# Variants of an antibody Fv against a phage transcriptional repressor

The starting design is an antibody Fv that sits against helices and adjoining loops of a phage transcriptional repressor, mainly through its heavy chain. All structures here are computed models, and the binding outcomes are predictions drawn from them rather than measurements.

Target: MALYSETEKTNIAENIKLTRLSSGETLEQFAKRFGVSKAVVCNWEHKRNAPKLPTMLKIADLAGVSVIDLLNKKIEV

Starting design: VH: EVQLVQSGAEVKKPGSSVKVSCKASGGTIRKYEVSWVRQAPGQGLEWMGAIIPVLDFINYAQKFQGRVTITADESTSTAYMELSSLRSEDTAVYYCARNGGTSPALDYWGQGTLVTVSS VL: NFMLTQPHSVSESPGKTVTISCTRSSGSIRGKFIQWYQQRPGSAPTTVIYEANKRPSGVPDRFSGSIDSSSNSASLTISGLKTEDEADYYCQSSDTLKLITVFGGGTKLTVL

The two are predicted to dock like this:
Amino acid sequence: MALYSETEKTNIAENIKLTRLSSGETLEQFAKRFGVSKAVVCNWEHKRNAPKLPTMLKIADLAGVSVIDLLNKKIEV
Amino acid sequence: EVQLVQSGAEVKKPGSSVKVSCKASGGTIRKYEVSWVRQAPGQGLEWMGAIIPVLDFINYAQKFQGRVTITADESTSTAYMELSSLRSEDTAVYYCARNGGTSPALDYWGQGTLVTVSS
Amino acid sequence: NFMLTQPHSVSESPGKTVTISCTRSSGSIRGKFIQWYQQRPGSAPTTVIYEANKRPSGVPDRFSGSIDSSSNSASLTISGLKTEDEADYYCQSSDTLKLITVFGGGTKLTVL
């Protein structure tokens, strides 16, 4: 994740997990929304990589926040 | 404190292009929305497009699609707007504006760049 | 796309209250990011209201914003009107998921 700072990586990972847990979903259930494996979602939540832009936009929409919020702050879901 | 400093005024002929720069000092543009907004003499504000540099997420107003190109150079904290196929009705002050980071409000505005298109 | 319609001008006396409307042409205004900007001649705009009803630091509390879902409009209200409030005012709505921004046509406020 050379594109993101350490703070941004942390915000993205935590915000993805908050979004999934607020929906009451397992890694596998959440992954199905985006056509990825549960391992991919696990990697997002552990800061190993980040979703590509189309998936970031879907997560922001699902969470009811702007995509900028995913990068910049801890969201409220 | 973030300041947005734009390139100087330009006089252009119809059919040419102009590229306006917008340099952030005291901050970054990387993780923020940078919008380009123009204002013709005596007229209102008109949004042209925006970029979020870290995401390479760009969109243009339908009116300008095909004539405007917005780019950013994160290493210099500079955004650019290029408008091609200029016409006299493109005469305007061109602003860059960046959001404050917690909402889409455009809290930081450049000083404006007057572009005059005349034959 | 949608449009935001504002009155072309409004006027009111010092000490009084003025309200500037901003009506959205299509789609609900409810739950949208609505901003208000003040612009004086020769200057860039400055934010006076963001997210429909919030004031940036330094903006007097006589500036307030609201949403009326039944008329599909936002309003900027300035109470205790001062001559320094004479300016152009623009509402703005954005969809940051699509990176789209629309400005209203602007309202000239005269304080007499």

Binder residues carry the prefix H: (heavy) or L: (light), and unprefixed residues belong to the target. Numbering is sequential along each chain.

In CDR-H1, H:R30 forms a salt bridge with E8 and hydrogen-bonds to the backbone of target L3. H:K31 lies against E8 and N72, with a backbone hydrogen bond to the latter. CDR-H2 supplies nonpolar contacts: H:I52 meets I68, H:V54 meets Y4, H:L55 sits among Y4, L53, V67 and L71, and H:F57 rests on L53 and L57. In CDR-L3, L:T96 touches S66 and L:L97 touches D61.

Each round mutates the reference, meaning the best design so far, and is compared with it.

## Round 1: H:F57A

H:F57A removes the aromatic ring that rests on target L53 and L57. The predicted interaction is essentially undisturbed by the mutation, and the starting design remains the reference. Alanine still reaches L53 but not L57, while L:L97 picks up K58. The ring appears dispensable in this setting.

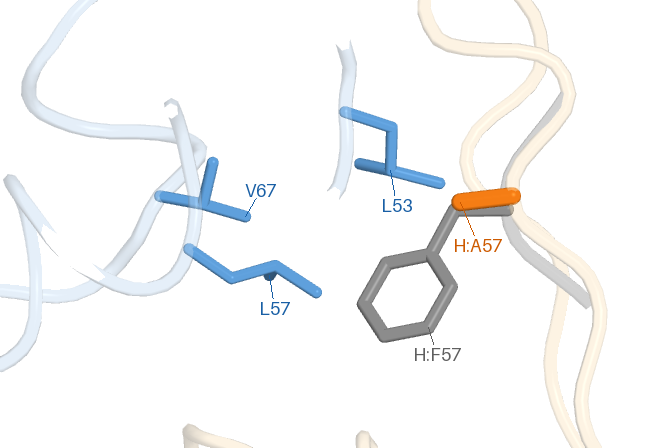
H:F57A is shown with target L53, L57 and V67, with the old side chain in gray, the new one in orange and target residues in blue. Here and below, any dashes link polar atoms that lie close in one sampled model; the text follows the consensus of the predictions, so the two can differ.

## Round 2: H:Y32D

H:Y32D replaces a CDR-H1 tyrosine that grazes N72 with a short acidic residue. There is reason to expect that binding is neither stronger nor weaker, so the reference stands. Aspartate only brushes I68, and contact with target L57 passes from H:F57 to L:L99. Neither side chain engages the target much here, which may explain the tolerance.

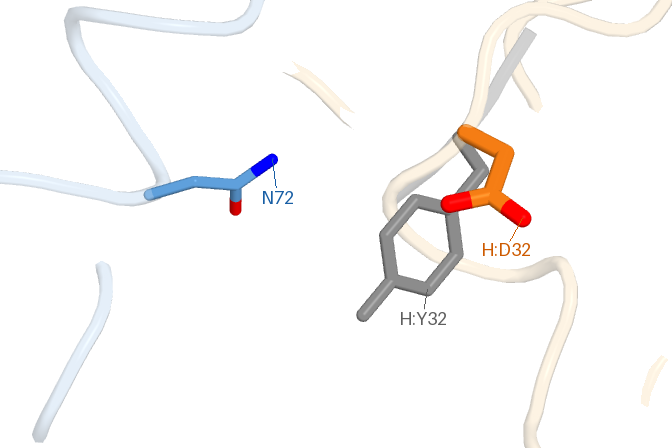
H:Y32D is shown with target N72.

## Round 3: H:V54I

H:V54I adds a carbon to the CDR-H2 valine that meets Y4. Against the target, this makes for a roughly unchanged binder in the model, and valine is retained. Isoleucine meets the same tyrosine without finding new partners, suggesting room for a little more bulk but no reward for it.

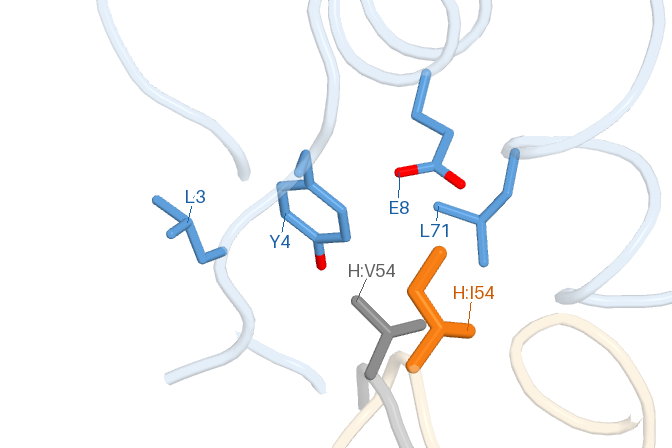
H:V54I is shown with target L3, Y4, E8 and L71.

## Round 4: L:T96R

L:T96R puts a long, positively charged side chain in place of the CDR-L3 threonine touching S66. The mutation is predicted to improve binding and enters the reference. Arginine forms a salt bridge with D61 and lies along G64 and V65. Elsewhere, L:F33 gains contact with S66, and L:L97 with K58. Pairing with the acidic D61 is the likely benefit, perhaps helped by the closer fit of neighboring light-chain residues.

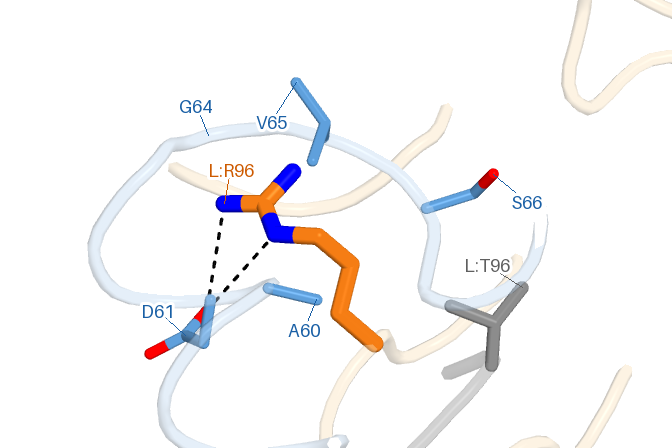
L:T96R is shown with target A60, D61, G64, V65 and S66, with the old binder laid onto the new pose.

## Round 5: H:R30N

H:R30N shortens and neutralizes the CDR-H1 residue that pairs with E8 and bonds to the backbone of target L3. Predicted binding under this mutation is severely impaired, and arginine stays. Asparagine makes no lasting contact with the target. H:K31 comes against E8, but L:L97 loses K58. The site seems to need arginine's reach and charge to hold the target's N-terminal region.

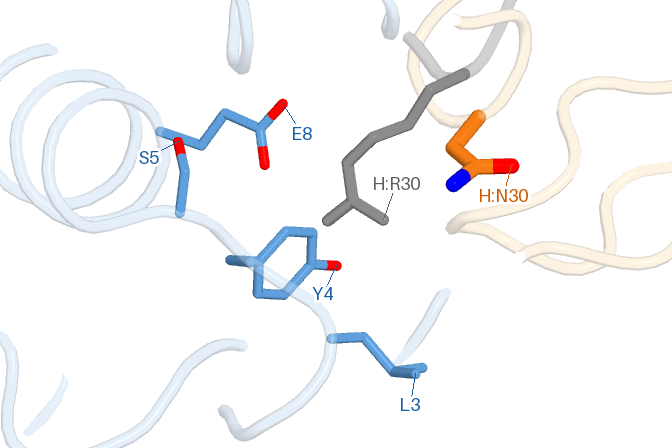
H:R30N is shown with target L3, Y4, S5 and E8.

## Round 6: H:K31L

H:K31L substitutes a nonpolar side chain for the lysine that touches N72 and bonds to it through the backbone. The modeled interaction is largely undisturbed, leaving the reference as it is. Leucine keeps the contact with N72 without the hydrogen bond, while H:V54 gains L71 and L:F33 loses V65. These changes may offset one another, and the lysine's charge does not appear essential.

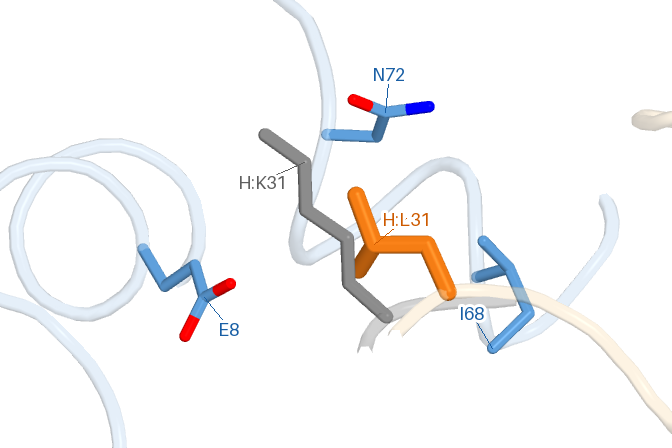
H:K31L is shown with target E8, I68 and N72.

## Round 7: L:F33M

L:F33M exchanges the CDR-L1 ring lying against V65 and S66 for a flexible nonpolar chain. There is reason to expect that this makes binding weaker, and it is not carried forward. Methionine finds no stable contact with the target, although H:V54 gains L71. A rigid, flat ring probably covers this target loop better than a mobile chain does.

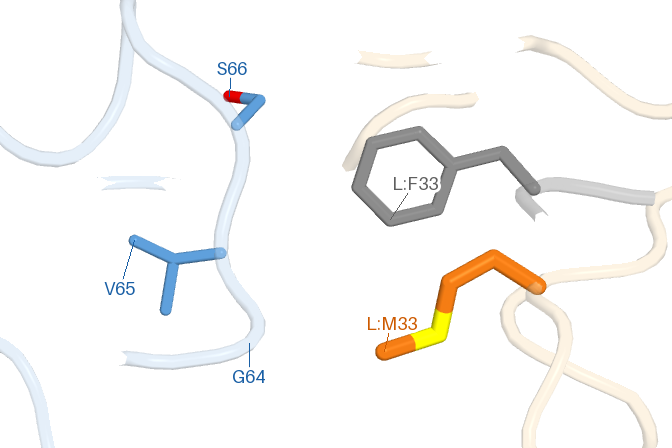
L:F33M is shown with target G64, V65 and S66.

## Round 8: H:T102R

H:T102R introduces a positive charge at the CDR-H3 position that touches K73. Against the target, this is predicted to make for a comparable binder, so the reference is kept. Arginine has no persistent target contact. It may turn away from the like-charged lysine, and the threonine contact apparently contributes little.

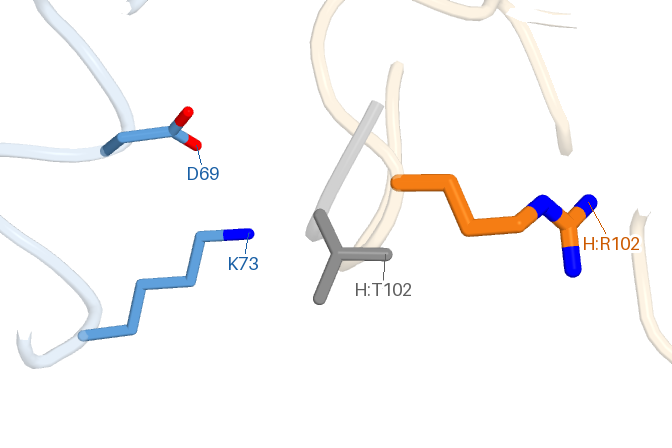
H:T102R is shown with target D69 and K73.

## Round 9: L:F33I

L:F33I places a branched aliphatic residue where phenylalanine spans V65 and S66. The mutation impairs predicted binding, and phenylalanine stays. Isoleucine holds V65 but loses S66, while H:K31 gains contact with E8. Together with the methionine result, this suggests that hydrophobicity alone is insufficient and that the ring's shape matters.

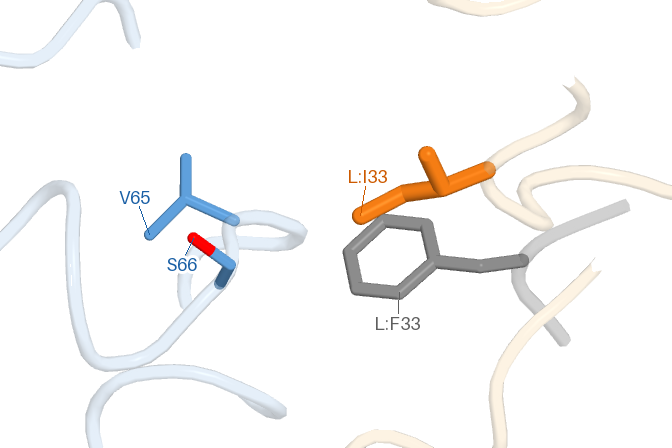
L:F33I is shown with target V65 and S66.

## Round 10: H:V54F

H:V54F installs an aromatic ring at the CDR-H2 position beside Y4. Computed binding under this mutation is greatly impaired, and the reference is unchanged. The model cannot place the binder reliably, so no contacts can be read from it. Since isoleucine is tolerated, a plausible inference is that phenylalanine exceeds the available space.

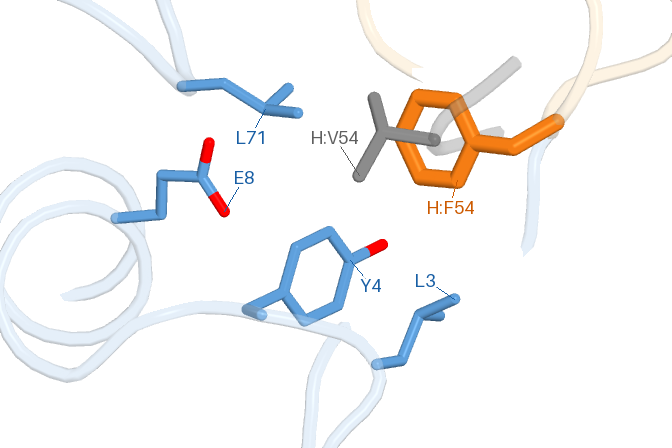
H:V54F is shown with target L3, Y4, E8 and L71.

## Round 11: H:F57A and L:L99G

H:F57A trims the ring touching target L53, and L:L99G removes the CDR-L3 side chain touching target L57. Due to the pair, the predicted interaction is badly undermined, and neither is adopted. No dependable binding arrangement emerges. H:F57A alone is neutral in round 1, which points toward L:L99G or the combination. Stripping both side chains may uncover the target's leucine patch, and glycine may also loosen CDR-L3.

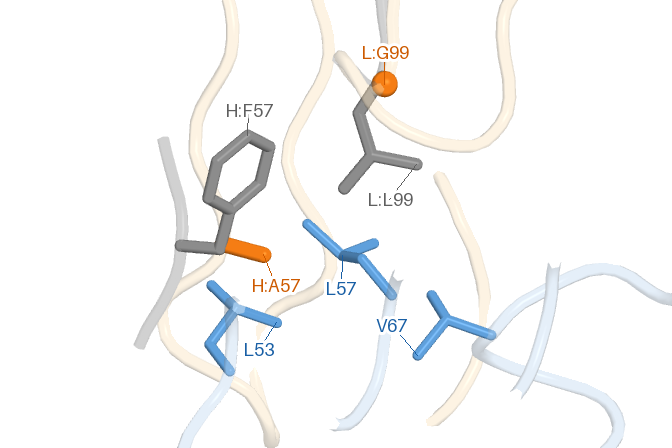
H:F57A and L:L99G are shown with target L53, L57 and V67.

## Round 12: H:K31N

H:K31N puts a short, neutral amide in place of the lysine that touches N72 and bonds to it through the backbone. There is reason to expect much stronger binding, and the variant becomes the reference. Asparagine keeps those interactions and adds a side-chain hydrogen bond to N72, while H:Y32 settles against I68 and N72. Leucine also removes the charge but brings no gain, so the benefit probably comes from matching amide to amide and from the neighboring packing.

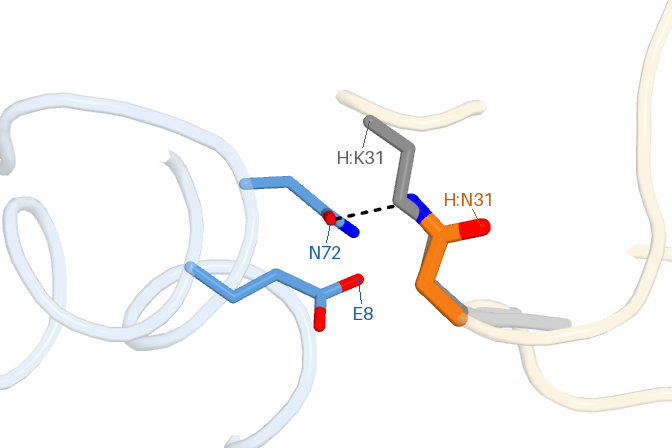
H:K31N is shown with target E8 and N72.

## Round 13: L:F33Y and L:R96D

L:F33Y adds a hydroxyl to the ring on V65 and S66, while L:R96D reverses the charge of the residue that pairs with D61 and touches G64. Against the target, they make for a far worse predicted binder and are set aside. Tyrosine only skims G64, V65 and D69, and aspartate hardly reaches D61. H:Y32 loses I68 and N72, and L:L97 loses L57. Replacing a salt bridge with like charges is a likely cause, but the two mutations' effects cannot be separated.

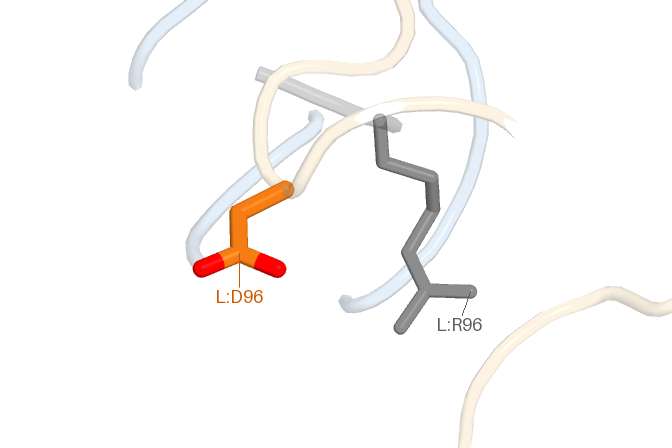
L:R96D is shown with the old binder laid onto the new pose.

## Round 14: H:Y32F

H:Y32F removes the hydroxyl from the tyrosine now resting on I68 and N72. The mutation does not appreciably move predicted binding, and tyrosine is retained. Phenylalanine keeps I68 but loses N72, and L:L97 loses L57. The hydroxyl therefore seems to add little.

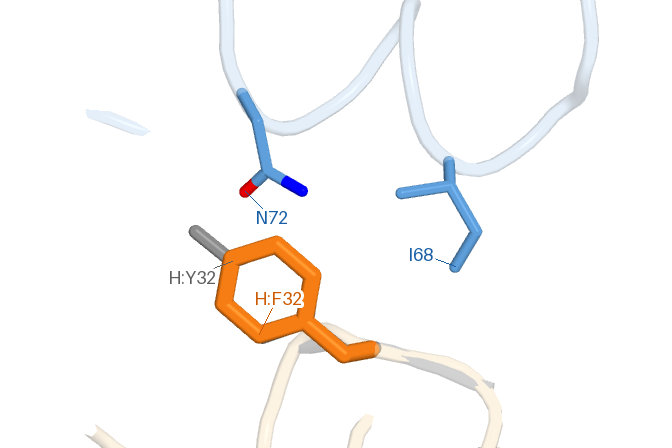
H:Y32F is shown with target I68 and N72.

## Round 15: H:F57A and H:S103G

H:F57A removes the ring touching target L53, and H:S103G removes a CDR-H3 side chain that grazes D69. Predicted binding under the pair is improved, and both enter the reference. Alanine makes only glancing contact with L53, as does glycine with I68, so the contacts do not explain the gain. Glycine might allow a more favorable loop conformation, but it is not tested alone, and the neutral result for H:F57A comes from an earlier background.

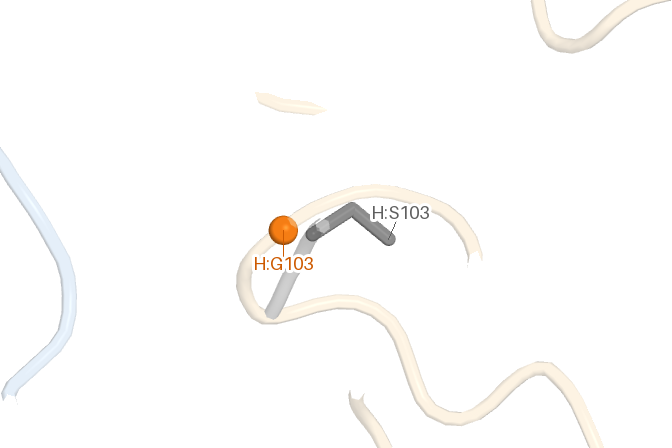
H:S103G is shown in close-up.

## Round 16: H:L55V

H:L55V shortens the CDR-H2 leucine seated among target Y4, L53, V67 and L71. Due to this mutation, the modeled interaction is undermined, and leucine stays. Valine retains Y4 and L53 but no longer reaches V67 or L71, probably leaving the hydrophobic site underfilled. L:E51 also comes near the like-charged D69, which may add a penalty.

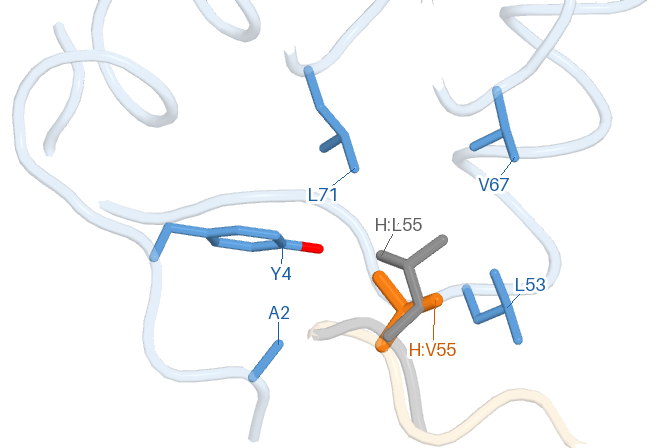
H:L55V is shown with target A2, Y4, L53, V67 and L71.

## Round 17: H:N31K and L:R96T

H:N31K and L:R96T restore the starting residues at the positions that hydrogen-bond to N72 and form a salt bridge with D61, respectively. There is reason to expect much weaker binding, so the reference holds. Lysine keeps the backbone bond to N72 but lacks the side-chain bond, and H:Y32 loses N72. Threonine hydrogen-bonds to D61 but cannot pair with its charge. The loss agrees with rounds 4 and 12, although each reversal's share is unresolved.

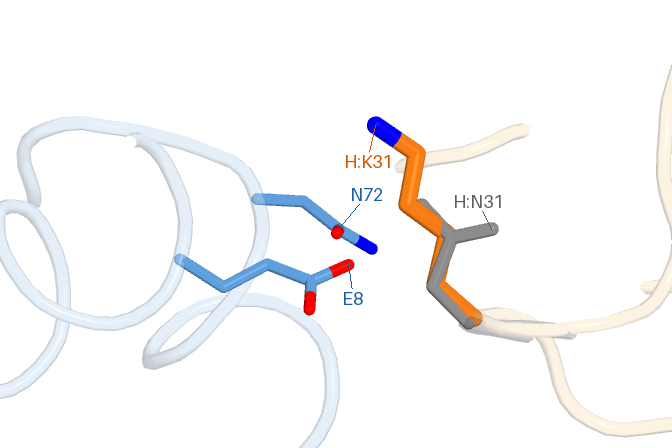
H:N31K is shown with target E8 and N72.

## The best design

The best design is the round 15 variant, which carries H:K31N, H:F57A, H:S103G and L:T96R. It is predicted to bind far better than the starting design, and its interface is modeled with confidence.

Final design: VH: EVQLVQSGAEVKKPGSSVKVSCKASGGTIRNYEVSWVRQAPGQGLEWMGAIIPVLDAINYAQKFQGRVTITADESTSTAYMELSSLRSEDTAVYYCARNGGTGPALDYWGQGTLVTVSS VL: NFMLTQPHSVSESPGKTVTISCTRSSGSIRGKFIQWYQQRPGSAPTTVIYEANKRPSGVPDRFSGSIDSSSNSASLTISGLKTEDEADYYCQSSDRLKLITVFGGGTKLTVL

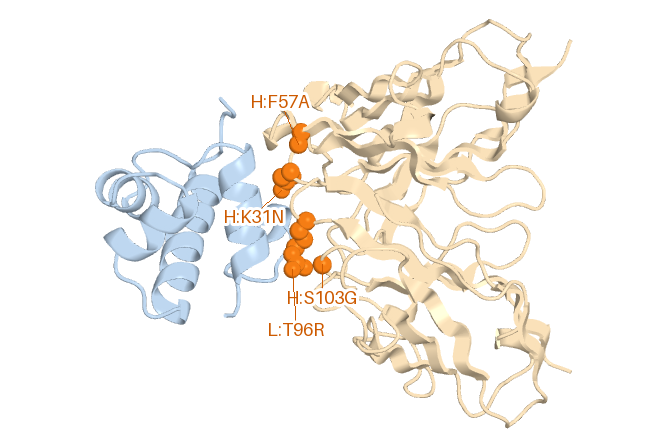
The whole final complex is shown with the target in pale blue, the binder in pale orange and the side chains that differ from the start as orange spheres.

## What this target wants from a binder

The predictions favor a closely fitted nonpolar center supported by specific polar partners. Those partners are arginine at H:30 for E8 and the backbone of target L3, asparagine at H:31 for N72, and arginine at L:96 for D61.

In the center, the models favor leucine at H:55 to span Y4, L53, V67 and L71, and valine or isoleucine at H:54 beside Y4. Phenylalanine at L:33 suits the loop at V65 and S66. H:I52 covers I68, and L:L97 and L:L99 cover the helix around L57, though none of these is varied alone. H:32 and H:102 tolerate the substitutions tried, and small residues at H:57 and H:103 are favored together.

The predictions argue against giving up either salt bridge, placing a bulky ring at H:54, shortening H:55 or making L:33 aliphatic. They also disfavor stripping H:57 and L:99 together, and combining an acid at L:96 with tyrosine at L:33.